# Fitting an antibody to an ArsR family regulator

How does a binder grip a surface where nonpolar patches lie among charged side chains? This site on an ArsR family transcriptional regulator from the TACK group mixes leucine, alanine and proline with lysine, glutamate and asparagine. An antibody Fv must cover the greasy parts while leaving the polar groups either water or a partner.

Target sequence: MDLEDILSSSCRRKIIKYLAENGPTNIMQLILGIRGKYPQTNAELQILQKEDIILDQHTGRMRIIRLNKENPNTNLVLQALKLLNSGKNKNKLQK

Starting antibody: VH: EVQLLESGGGLVQPGGSLRLSCAASGFTISSYVMAWVRQAPGKGLEWVSLLYLNGSNAYYADSVKGRFTISRDNSKNTLFLQMNRLRVEDTAVYFCVRGSFESLFGLDLWGRGTLVTVSS VL: DIQMTQSPSTLSASVGDRVTMTCRASQTIYNFLAWYQQKPGKAPKLLIYQASSLQSGIPSRFSGSGSGTEFTLTISSLQPDDVATYYCQQNLDPYTFGLGTKVEIK

Structure prediction before any mutation:
């Protein structure tokens, strides 16, 4: 997928922003934090993992999700998402 | 206006404890990464601790791990650093700092700092 | 553990000069690097984030460049107000600061 496709899903944008803001996160905390549902969130996590944007780590009974900062594409996605949020913030400024 | 104000520094003996407070105004601290950075007199900057937005993800420098605890009280919009078993090496100005998504977690807001002196 | 090495430790220049200082990481940090300015008795101030992005409110004479392991902060025309110590900082794996470059006027 290209950058535009990765960022086209509201759920994927929420996942990426949440992980950027919260660091390594348990799957249940992530779902609660983005106000998501497990089936949808899990499907989006599989897409992000296939694109190497996140790491989905199972350690014993814990499932930890983190951004893959070792992949340069993750940095490009974060920069693009930051710019999208800046545009939204300017559009929300009113009297 | 947007600002951070630290308090609670002072003189303490080795082995003692101290609790730093950082009052935030103009923004909600639970919406940002919050951290403590310290600077020993005449020295450079050293990261101490980090608290992510969800408040349960806390991280510590190896030099303070097990002795310091970062926390926040969202109702008071205040960040804390509980410092136990203080050492002379912990003597520094302690800065409360904020990291935002807007700056991709560069530390974009700093308090004026509070001095902690650990001496016998 | 990611070490950040800054050079030079002290830099003297004249007003109007182009000033360049470097920061080297012990392993690739991609572009997860920030630059800070600190004047004596004051808190640091963010200048540059993500290696090259200028923080809001910072004069355009400041610029950052580099990626991977080698980074540069440039002041295109040094002003008296720029006398300070400059720190680089990686934010890939929590945080590590360099030891600083002190900039002085000749």
């Amino acid at each position: 997928m290209d950058l535009e496709d990765i960022l086209s899903s509201s759920c994927r944008r929420k996942i990426i922003k949440y992980l950027a803001e919260n660091g390594p996160t348990n799957i249940m905390q992530l779902i609660l934090g983005i106000r998501g549902k497990y089936p949808q969130t899990n499907a989006e996590l599989q897409i992000l993992q296939k694109e190497d944007i996140i790491l989905d780590q199972h350690t014993g009974r814990m499932r930890i999700i983190r951004l893959n900062k070792e992949n340069p594409n993750t940095n490009l996605v974060l920069q693009a998402l930051k710019l999208l949020n800046s545009g939204k913030n300017k559009n929300k400024l009113q009297k | 206006e947007v600002q951070l104000l630290e308090s609670g520094g002072g003189l303490v003996q080795p082995g003692g404890s101290l609790r730093l407070s950082c009052a935030a105004s103009g923004f909600t601290i639970s919406s940002y990464v919050m951290a403590w950075v310290r600077q020993a007199p005449g020295k450079g900057l050293e990261w101490v601790s980090l608290l992510y937005l969800n408040g349960s993800n806390a991280y510590y420098a190896d030099s303070v791990k097990g002795r310091f605890t970062i926390s926040r009280d969202n109702s008071k919009n205040t960040l804390f650093l509980q410092m136990n078993r203080l050492r002379v090496e912990d003597t520094a100005v302690y800065f409360c700092v904020r990291g935002s998504f807007e700056s991709l977690f560069g530390l974009d807001l700093w308090g004026r700092g509070t001095l902690v002196t650990v001496s016998s | 553990d990611i070490q950040m090495t800054q050079s030079p430790s002290t830099l003297s220049a004249s007003v109007g000069d182009r000033v360049t200082m470097t920061c080297r990481a012990s392993q690739t940090i991609y572009n997860f690097l920030a630059w800070y300015q600190q004047k004596p008795g004051k808190a640091p101030k963010l200048l540059i984030y993500q290696a090259s992005s200028l923080q809001s409110g910072i004069p355009s004479r400041f610029s950052g460049s580099g990626s991977g392991t080698e980074f540069t902060l440039t002041i295109s025309s040094l002003q008296p107000d720029d006398v300070a110590t400059y720190y680089c900082q990686q934010n890939l794996d929590p945080y590590t600061f360099g030891l600083g470059t002190k900039v002085e006027i000749k």

Antibody residues are marked VH or VL and numbered sequentially along each chain; unmarked residues belong to the target. All structures and changes in binding here come from computation, not experiment. Each round alters the current lead, the best design up to that point.

## The light chain and the neighbouring CDR-H3

What does a hydroxyl do in VL F32->Y, where the phenylalanine rests against K69 and N75?

The modelled interface improves, and the swap is kept. The tyrosine stays against K69 but no longer packs against N75. No new hydrogen bond appears, so the contacts leave the gain unexplained.

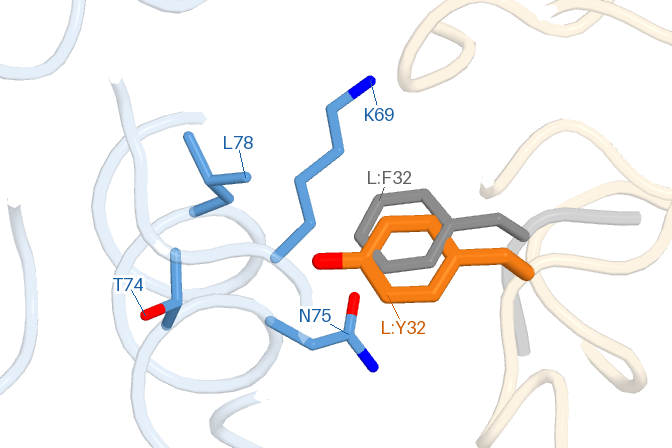
VL F32->Y, with the old side chain gray, the new one orange, and target residues K69, T74, N75 and L78 blue. The close-ups each come from a single predicted structure, whose polar contacts are dashed; the text counts only contacts that most of the models share.

What happens when VL N31->S and VL Y32->W replace an asparagine that only grazes N75 and the tyrosine lying on K69?

The pair improves the modelled interface and joins the current lead. The serine hydrogen-bonds to N75, while the tryptophan covers K69 and L78 and bonds to the K69 backbone. VL N91 also gains a backbone hydrogen bond to K69. An indole, with its broad face and NH donor, plausibly suits this mixed surface, though either swap could be responsible.

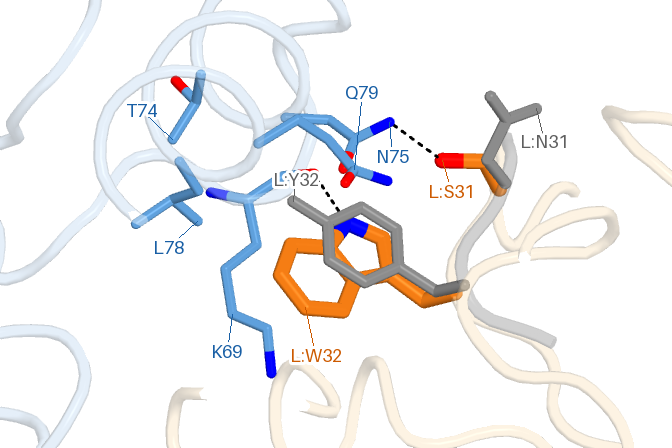
VL Y32->W and VL N31->S beside K69, N75 and L78.

How do the smaller side chains of VH F101->L and VL W32->F fare? The phenylalanine touches K17, A20, L78, L81 and K82, and the tryptophan holds K69 and L78.

The modelled interface deteriorates sharply, and both swaps are dropped. The antibody cannot be placed reliably, so its new contacts are unknown. Shrinking both residues may remove too much packing surface.

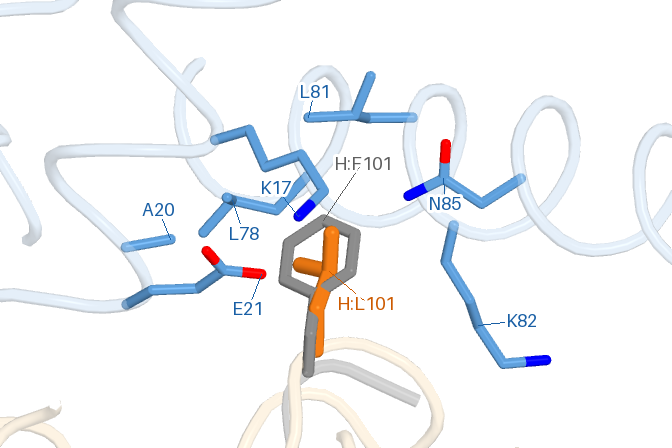
VH F101->L among K17, A20, L78, L81 and K82.

What does a positive charge bring in VL L92->K, where the leucine leans on K69?

Here the modelled interface improves, and the lysine is carried forward. It still packs against K69 and adds a salt bridge to E70, probably the source of the gain: lysine offers a hydrocarbon stem as well as a charged tip. Nearby, VL Y30 picks up P72 and a hydrogen bond to the E70 backbone, while VL W32 loses its bond to K69.

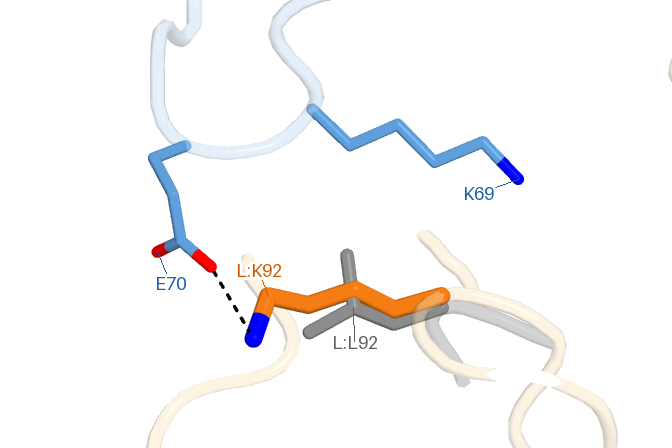
VL L92->K next to K69 and E70.

## The heavy-chain loops around E21

How does the site take a positive charge at VH L53->R, where the leucine sits against E21?

The modelled interface is essentially unchanged, so leucine stays. The arginine keeps the packing and forms a salt bridge and a backbone-to-backbone hydrogen bond with E21, but it also approaches the positive K17. Attraction and repulsion may roughly cancel.

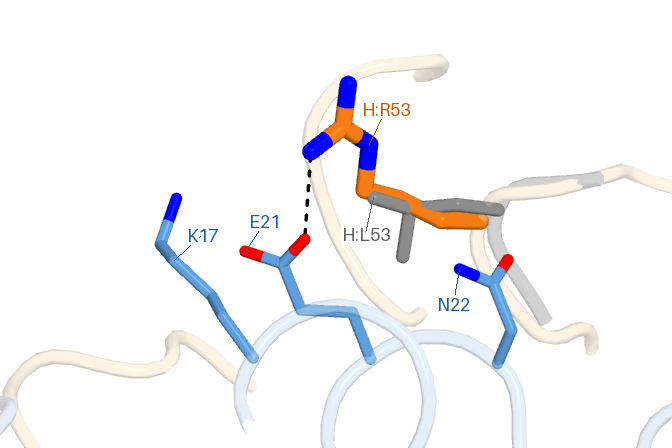
VH L53->R near K17, E21 and N22.

What follows from VH F105->Y, which adds a hydroxyl to the CDR-H3 ring covering A20 and E21?

This swap makes the modelled interface deteriorate severely and is discarded. The tyrosine retains A20, but both it and VH Y52 lose their packing against E21. There may be neither room nor a partner for a hydroxyl here.

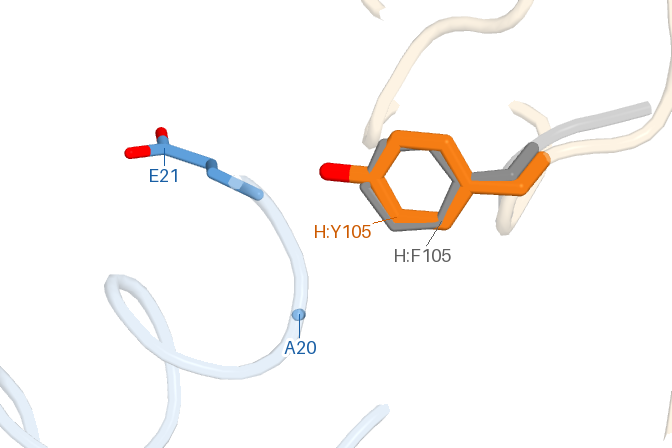
VH F105->Y beside A20 and E21.

What about VH N54->A together with VH N57->K in CDR-H2? The first asparagine contacts N22 and bonds to it through its own backbone; the second hydrogen-bonds to the backbones of N22 and P24.

The modelled interface deteriorates greatly, and both asparagines remain. Alanine preserves the backbone bond but gives up the packing, and lysine bonds only to P24. Although VL Y30 gains contact with K69, a looser hold on N22 probably matters more. The two swaps' effects cannot be separated.

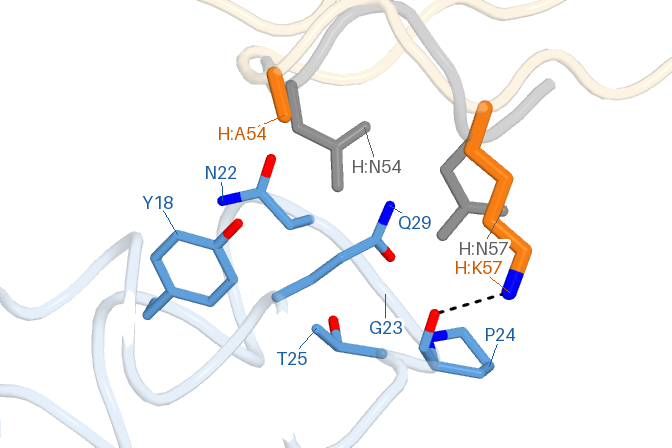
VH N57->K and VH N54->A with Y18, N22, G23 and P24.

What if isoleucines replace two rings, through VH Y59->I and VH F101->I? The tyrosine lies on P24, and the phenylalanine on K17, A20, L81 and K82.

A large deterioration of the modelled interface follows, and neither is adopted. The antibody shifts, VH I59 has no lasting contact, and VH I101 merely brushes E21, L81, K82 and N85. Short, branched side chains seem unable to stand in for one or both rings.

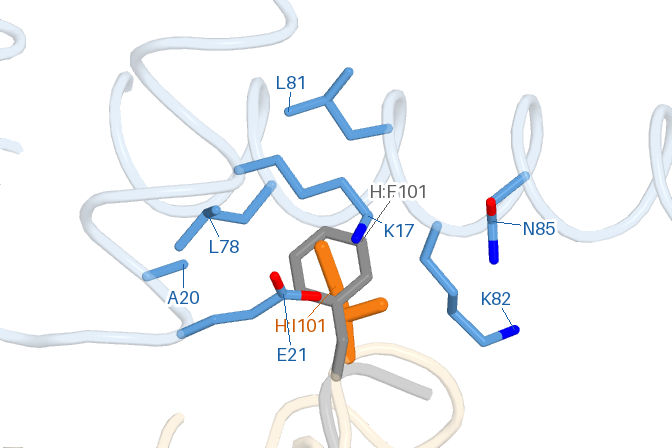
VH F101->I among K17, A20, E21, L81, K82 and N85.

What is the effect of VH Y52->T, at a CDR-H2 tyrosine that stretches across E21, N22 and G23?

The modelled interface deteriorates, so the current lead keeps tyrosine. Threonine reaches only N22, and a new hydrogen bond from VH N54 to N22 does not make up the difference. The ring is probably useful as a lid over the spot where the target's helix turns into a loop.

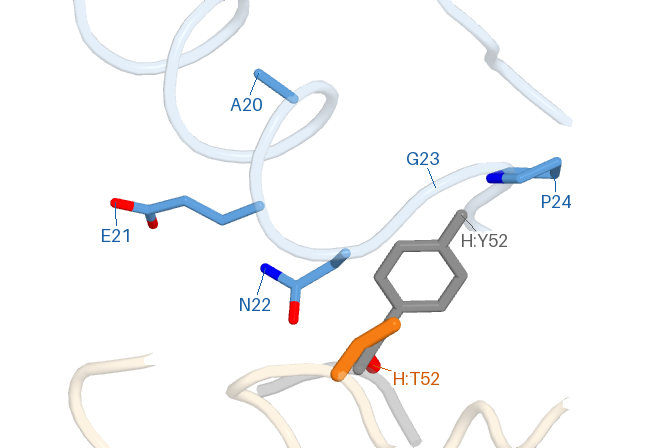
VH Y52->T facing E21, N22 and G23.

## CDR-H3 between the target's helices

What does VH F101->L do by itself, given the phenylalanine's contacts with K17, A20, L81 and K82?

With leucine the modelled interface deteriorates, and the swap is set aside. It holds L81 and K82 but loses K17 and A20, while VH L104 trades Q79 for K82. Being hydrophobic is apparently not enough; the side chain seems to need the reach to span both helices.

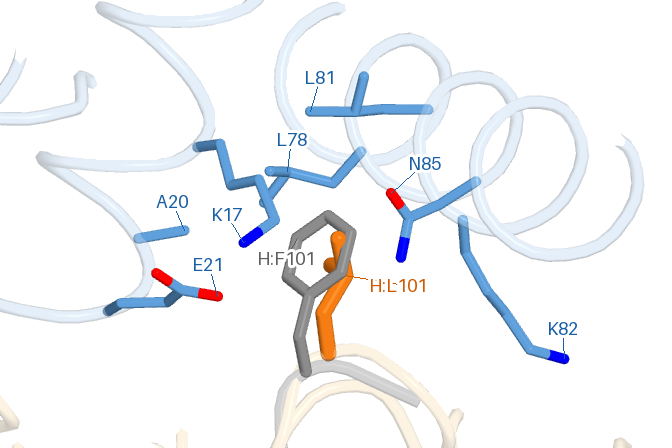
VH F101->L with K17, A20, E21, L81 and K82.

And VH F101->W, which offers those same four target residues a larger ring?

The modelled interface improves, and tryptophan enters the current lead. It keeps the phenylalanine's contacts, adds E21 and L78, and hydrogen-bonds to E21. Further hydrogen bonds link VH N54 to N22, the VH E102 backbone to K82, and VL W32 to the K69 backbone. The indole likely fills the space between the helices more fully while giving the glutamate a donor.

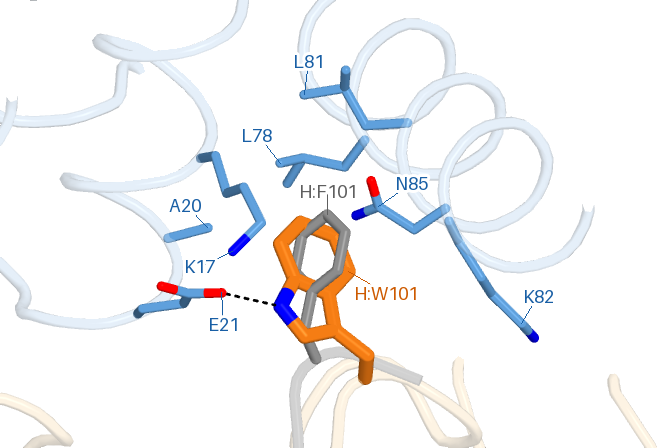
VH F101->W among K17, A20, E21, L78, L81 and K82.

## The flanks: CDR-H2 and CDR-L1

How does VH L53->R combine with VL W32->Y? The leucine now packs against E21 and makes backbone hydrogen bonds to E21 and N22; the tryptophan covers K69 and L78 and bonds to the K69 backbone.

Together they cause the modelled interface to deteriorate, and neither is kept. Arginine gains a salt bridge to E21 but loses the N22 bond. Tyrosine touches K69, N75 and L78 without the indole's hydrogen bond. Backbone bonds from VH E102 and VL N91 also vanish, and these losses may outweigh a new bond between VH S56 and Q29.

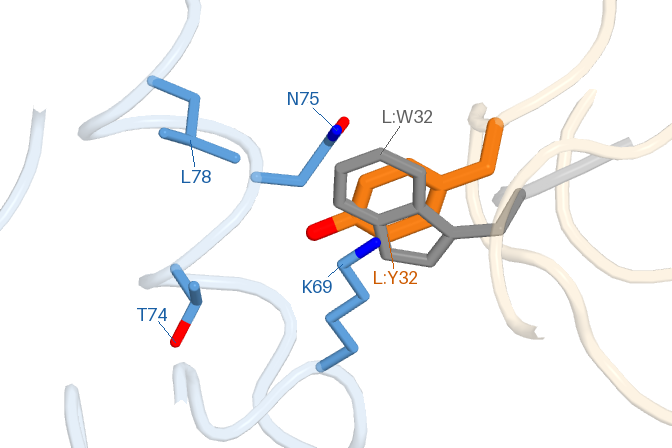
VL W32->Y beside K69, T74, N75 and L78.

What does VH L53->R do alone, replacing that leucine on E21 and N22 now that VH W101 is present?

The modelled interface deteriorates, leaving leucine in place. The E21 salt bridge and the bond from VH S56 to Q29 form again, but VH positions 53 and 54 each lose a hydrogen bond to N22, and VL K92 loses its backbone bond to K69. Arginine was neutral earlier, so it may be disturbing a network that has since formed. The previous round's loss therefore cannot be pinned on VL Y32.

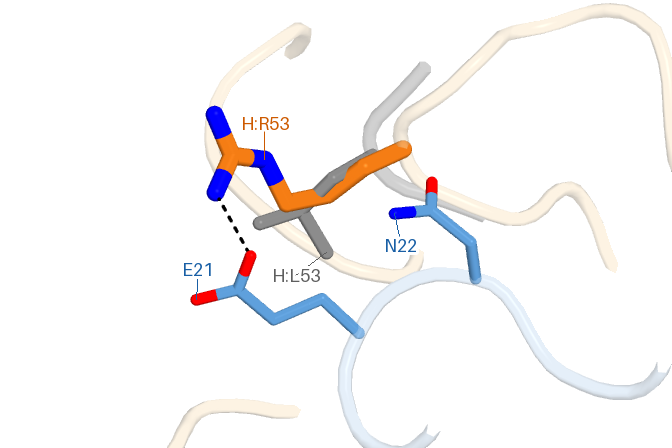
VH L53->R next to E21 and N22.

What comes of VH N57->T, at the asparagine that bonds to the backbones of N22 and P24?

The modelled interface holds about steady, and asparagine is retained. Threonine only skims N22 and Q29, which suggests that those hydrogen bonds bring little net benefit, perhaps because water can replace them.

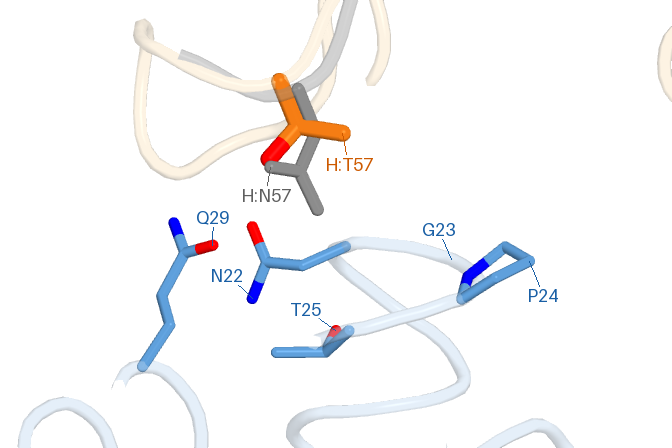
VH N57->T near N22, P24, T25 and Q29.

What happens when VL Y30->F removes the hydroxyl from the ring resting on P72?

Little changes in the modelled interface, and tyrosine stays. Phenylalanine keeps P72 and also meets N75, so the hydroxyl appears dispensable.

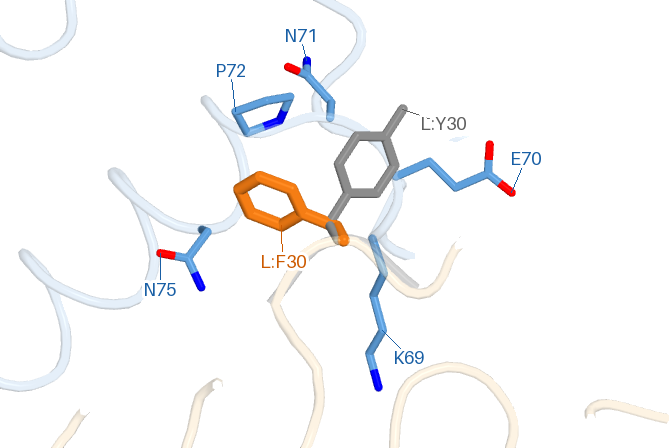
VL Y30->F beside E70, P72 and N75.

How does CDR-H2 respond to the stiffening swap VH G55->P, at a glycine with no persistent target contact?

The modelled interface comes out about level, and the swap is not taken up. Proline makes no lasting contact either. VH N54 loses its packing and side-chain bond to N22, and VH N57 its bond to P24, hinting that this polar edge has some slack.

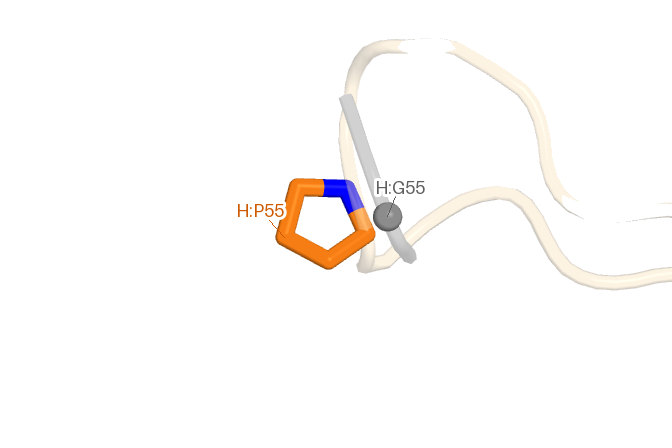
VH G55->P, with no target residue near enough to be drawn.

What of VH L53->G with VH N57->D, replacing the leucine that engages E21 and N22 and the asparagine bonded to the N22 and P24 backbones?

The modelled interface deteriorates steeply, and the current lead stands. No dependable binding arrangement emerges, so any explanation is tentative. Glycine removes packing and may loosen the loop, while aspartate cannot donate hydrogen bonds to backbone carbonyls as asparagine can.

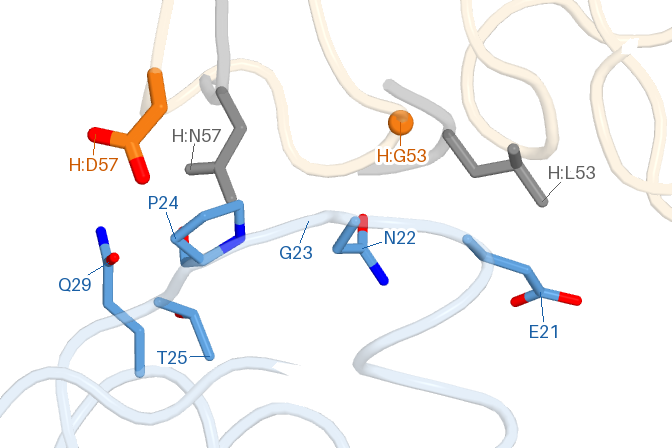
VH N57->D and VH L53->G with E21, N22, P24 and Q29.

What does a bigger ring do in VL Y30->W, where the tyrosine lies against P72?

In this round the modelled interface deteriorates, and tyrosine is kept. The tryptophan holds P72, adds packing on E70 and bonds to its backbone, but VL W32 loses its hydrogen bond to K69. Two nearby indoles may crowd the loop, though the contacts alone do not settle the cause.

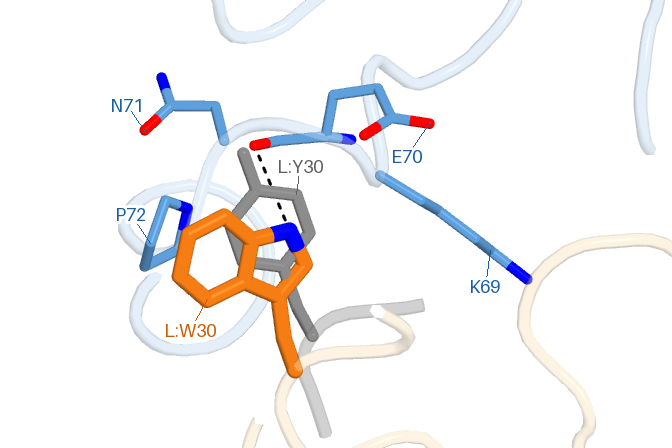
VL Y30->W near K69, E70, N71 and P72.

## The whole interface

The best design carries VH F101->W, VL N31->S, VL F32->W and VL L92->K, and its modelled interface is greatly improved over the start.

Final antibody: VH: EVQLLESGGGLVQPGGSLRLSCAASGFTISSYVMAWVRQAPGKGLEWVSLLYLNGSNAYYADSVKGRFTISRDNSKNTLFLQMNRLRVEDTAVYFCVRGSWESLFGLDLWGRGTLVTVSS VL: DIQMTQSPSTLSASVGDRVTMTCRASQTIYSWLAWYQQKPGKAPKLLIYQASSLQSGIPSRFSGSGSGTEFTLTISSLQPDDVATYYCQQNKDPYTFGLGTKVEIK

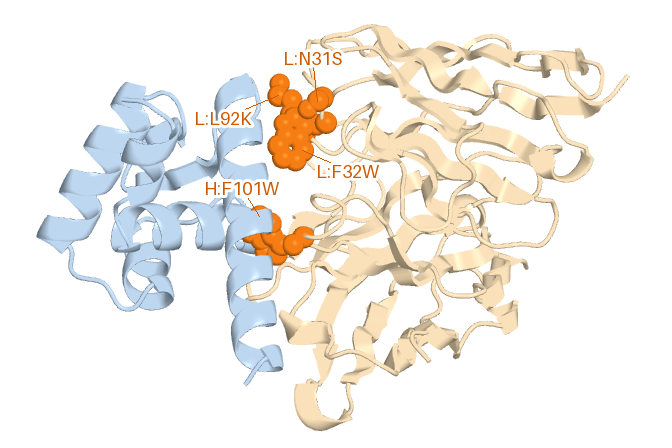
The final complex, with the target pale blue, the antibody pale orange and the side chains that differ from the start as orange spheres.

So what does this target want from a binder?

At the centre, the predictions favor a large aromatic at VH 101, best of all tryptophan, spanning from K17, A20 and E21 to L78, L81 and K82. Beside it they favor phenylalanine at VH 105 against A20, tyrosine at VH 52 across E21 to G23, and leucine at VH 53. On the light chain they favor lysine at VL 92 to pair with E70, and the combination of serine at VL 31 for N75 with tryptophan at VL 32 over K69 and L78. A single ring, tyrosine or phenylalanine, serves at VL 30 against P72.

The predictions argue against shrinking VH 101 or VH 52, adding a hydroxyl at VH 105, placing tryptophan at VL 30, or using arginine at VH 53 despite its salt bridge. Proline at VH 55 and threonine at VH 57 are each tolerated, but both double swaps within CDR-H2 that put a charge at VH 57 are strongly disfavored.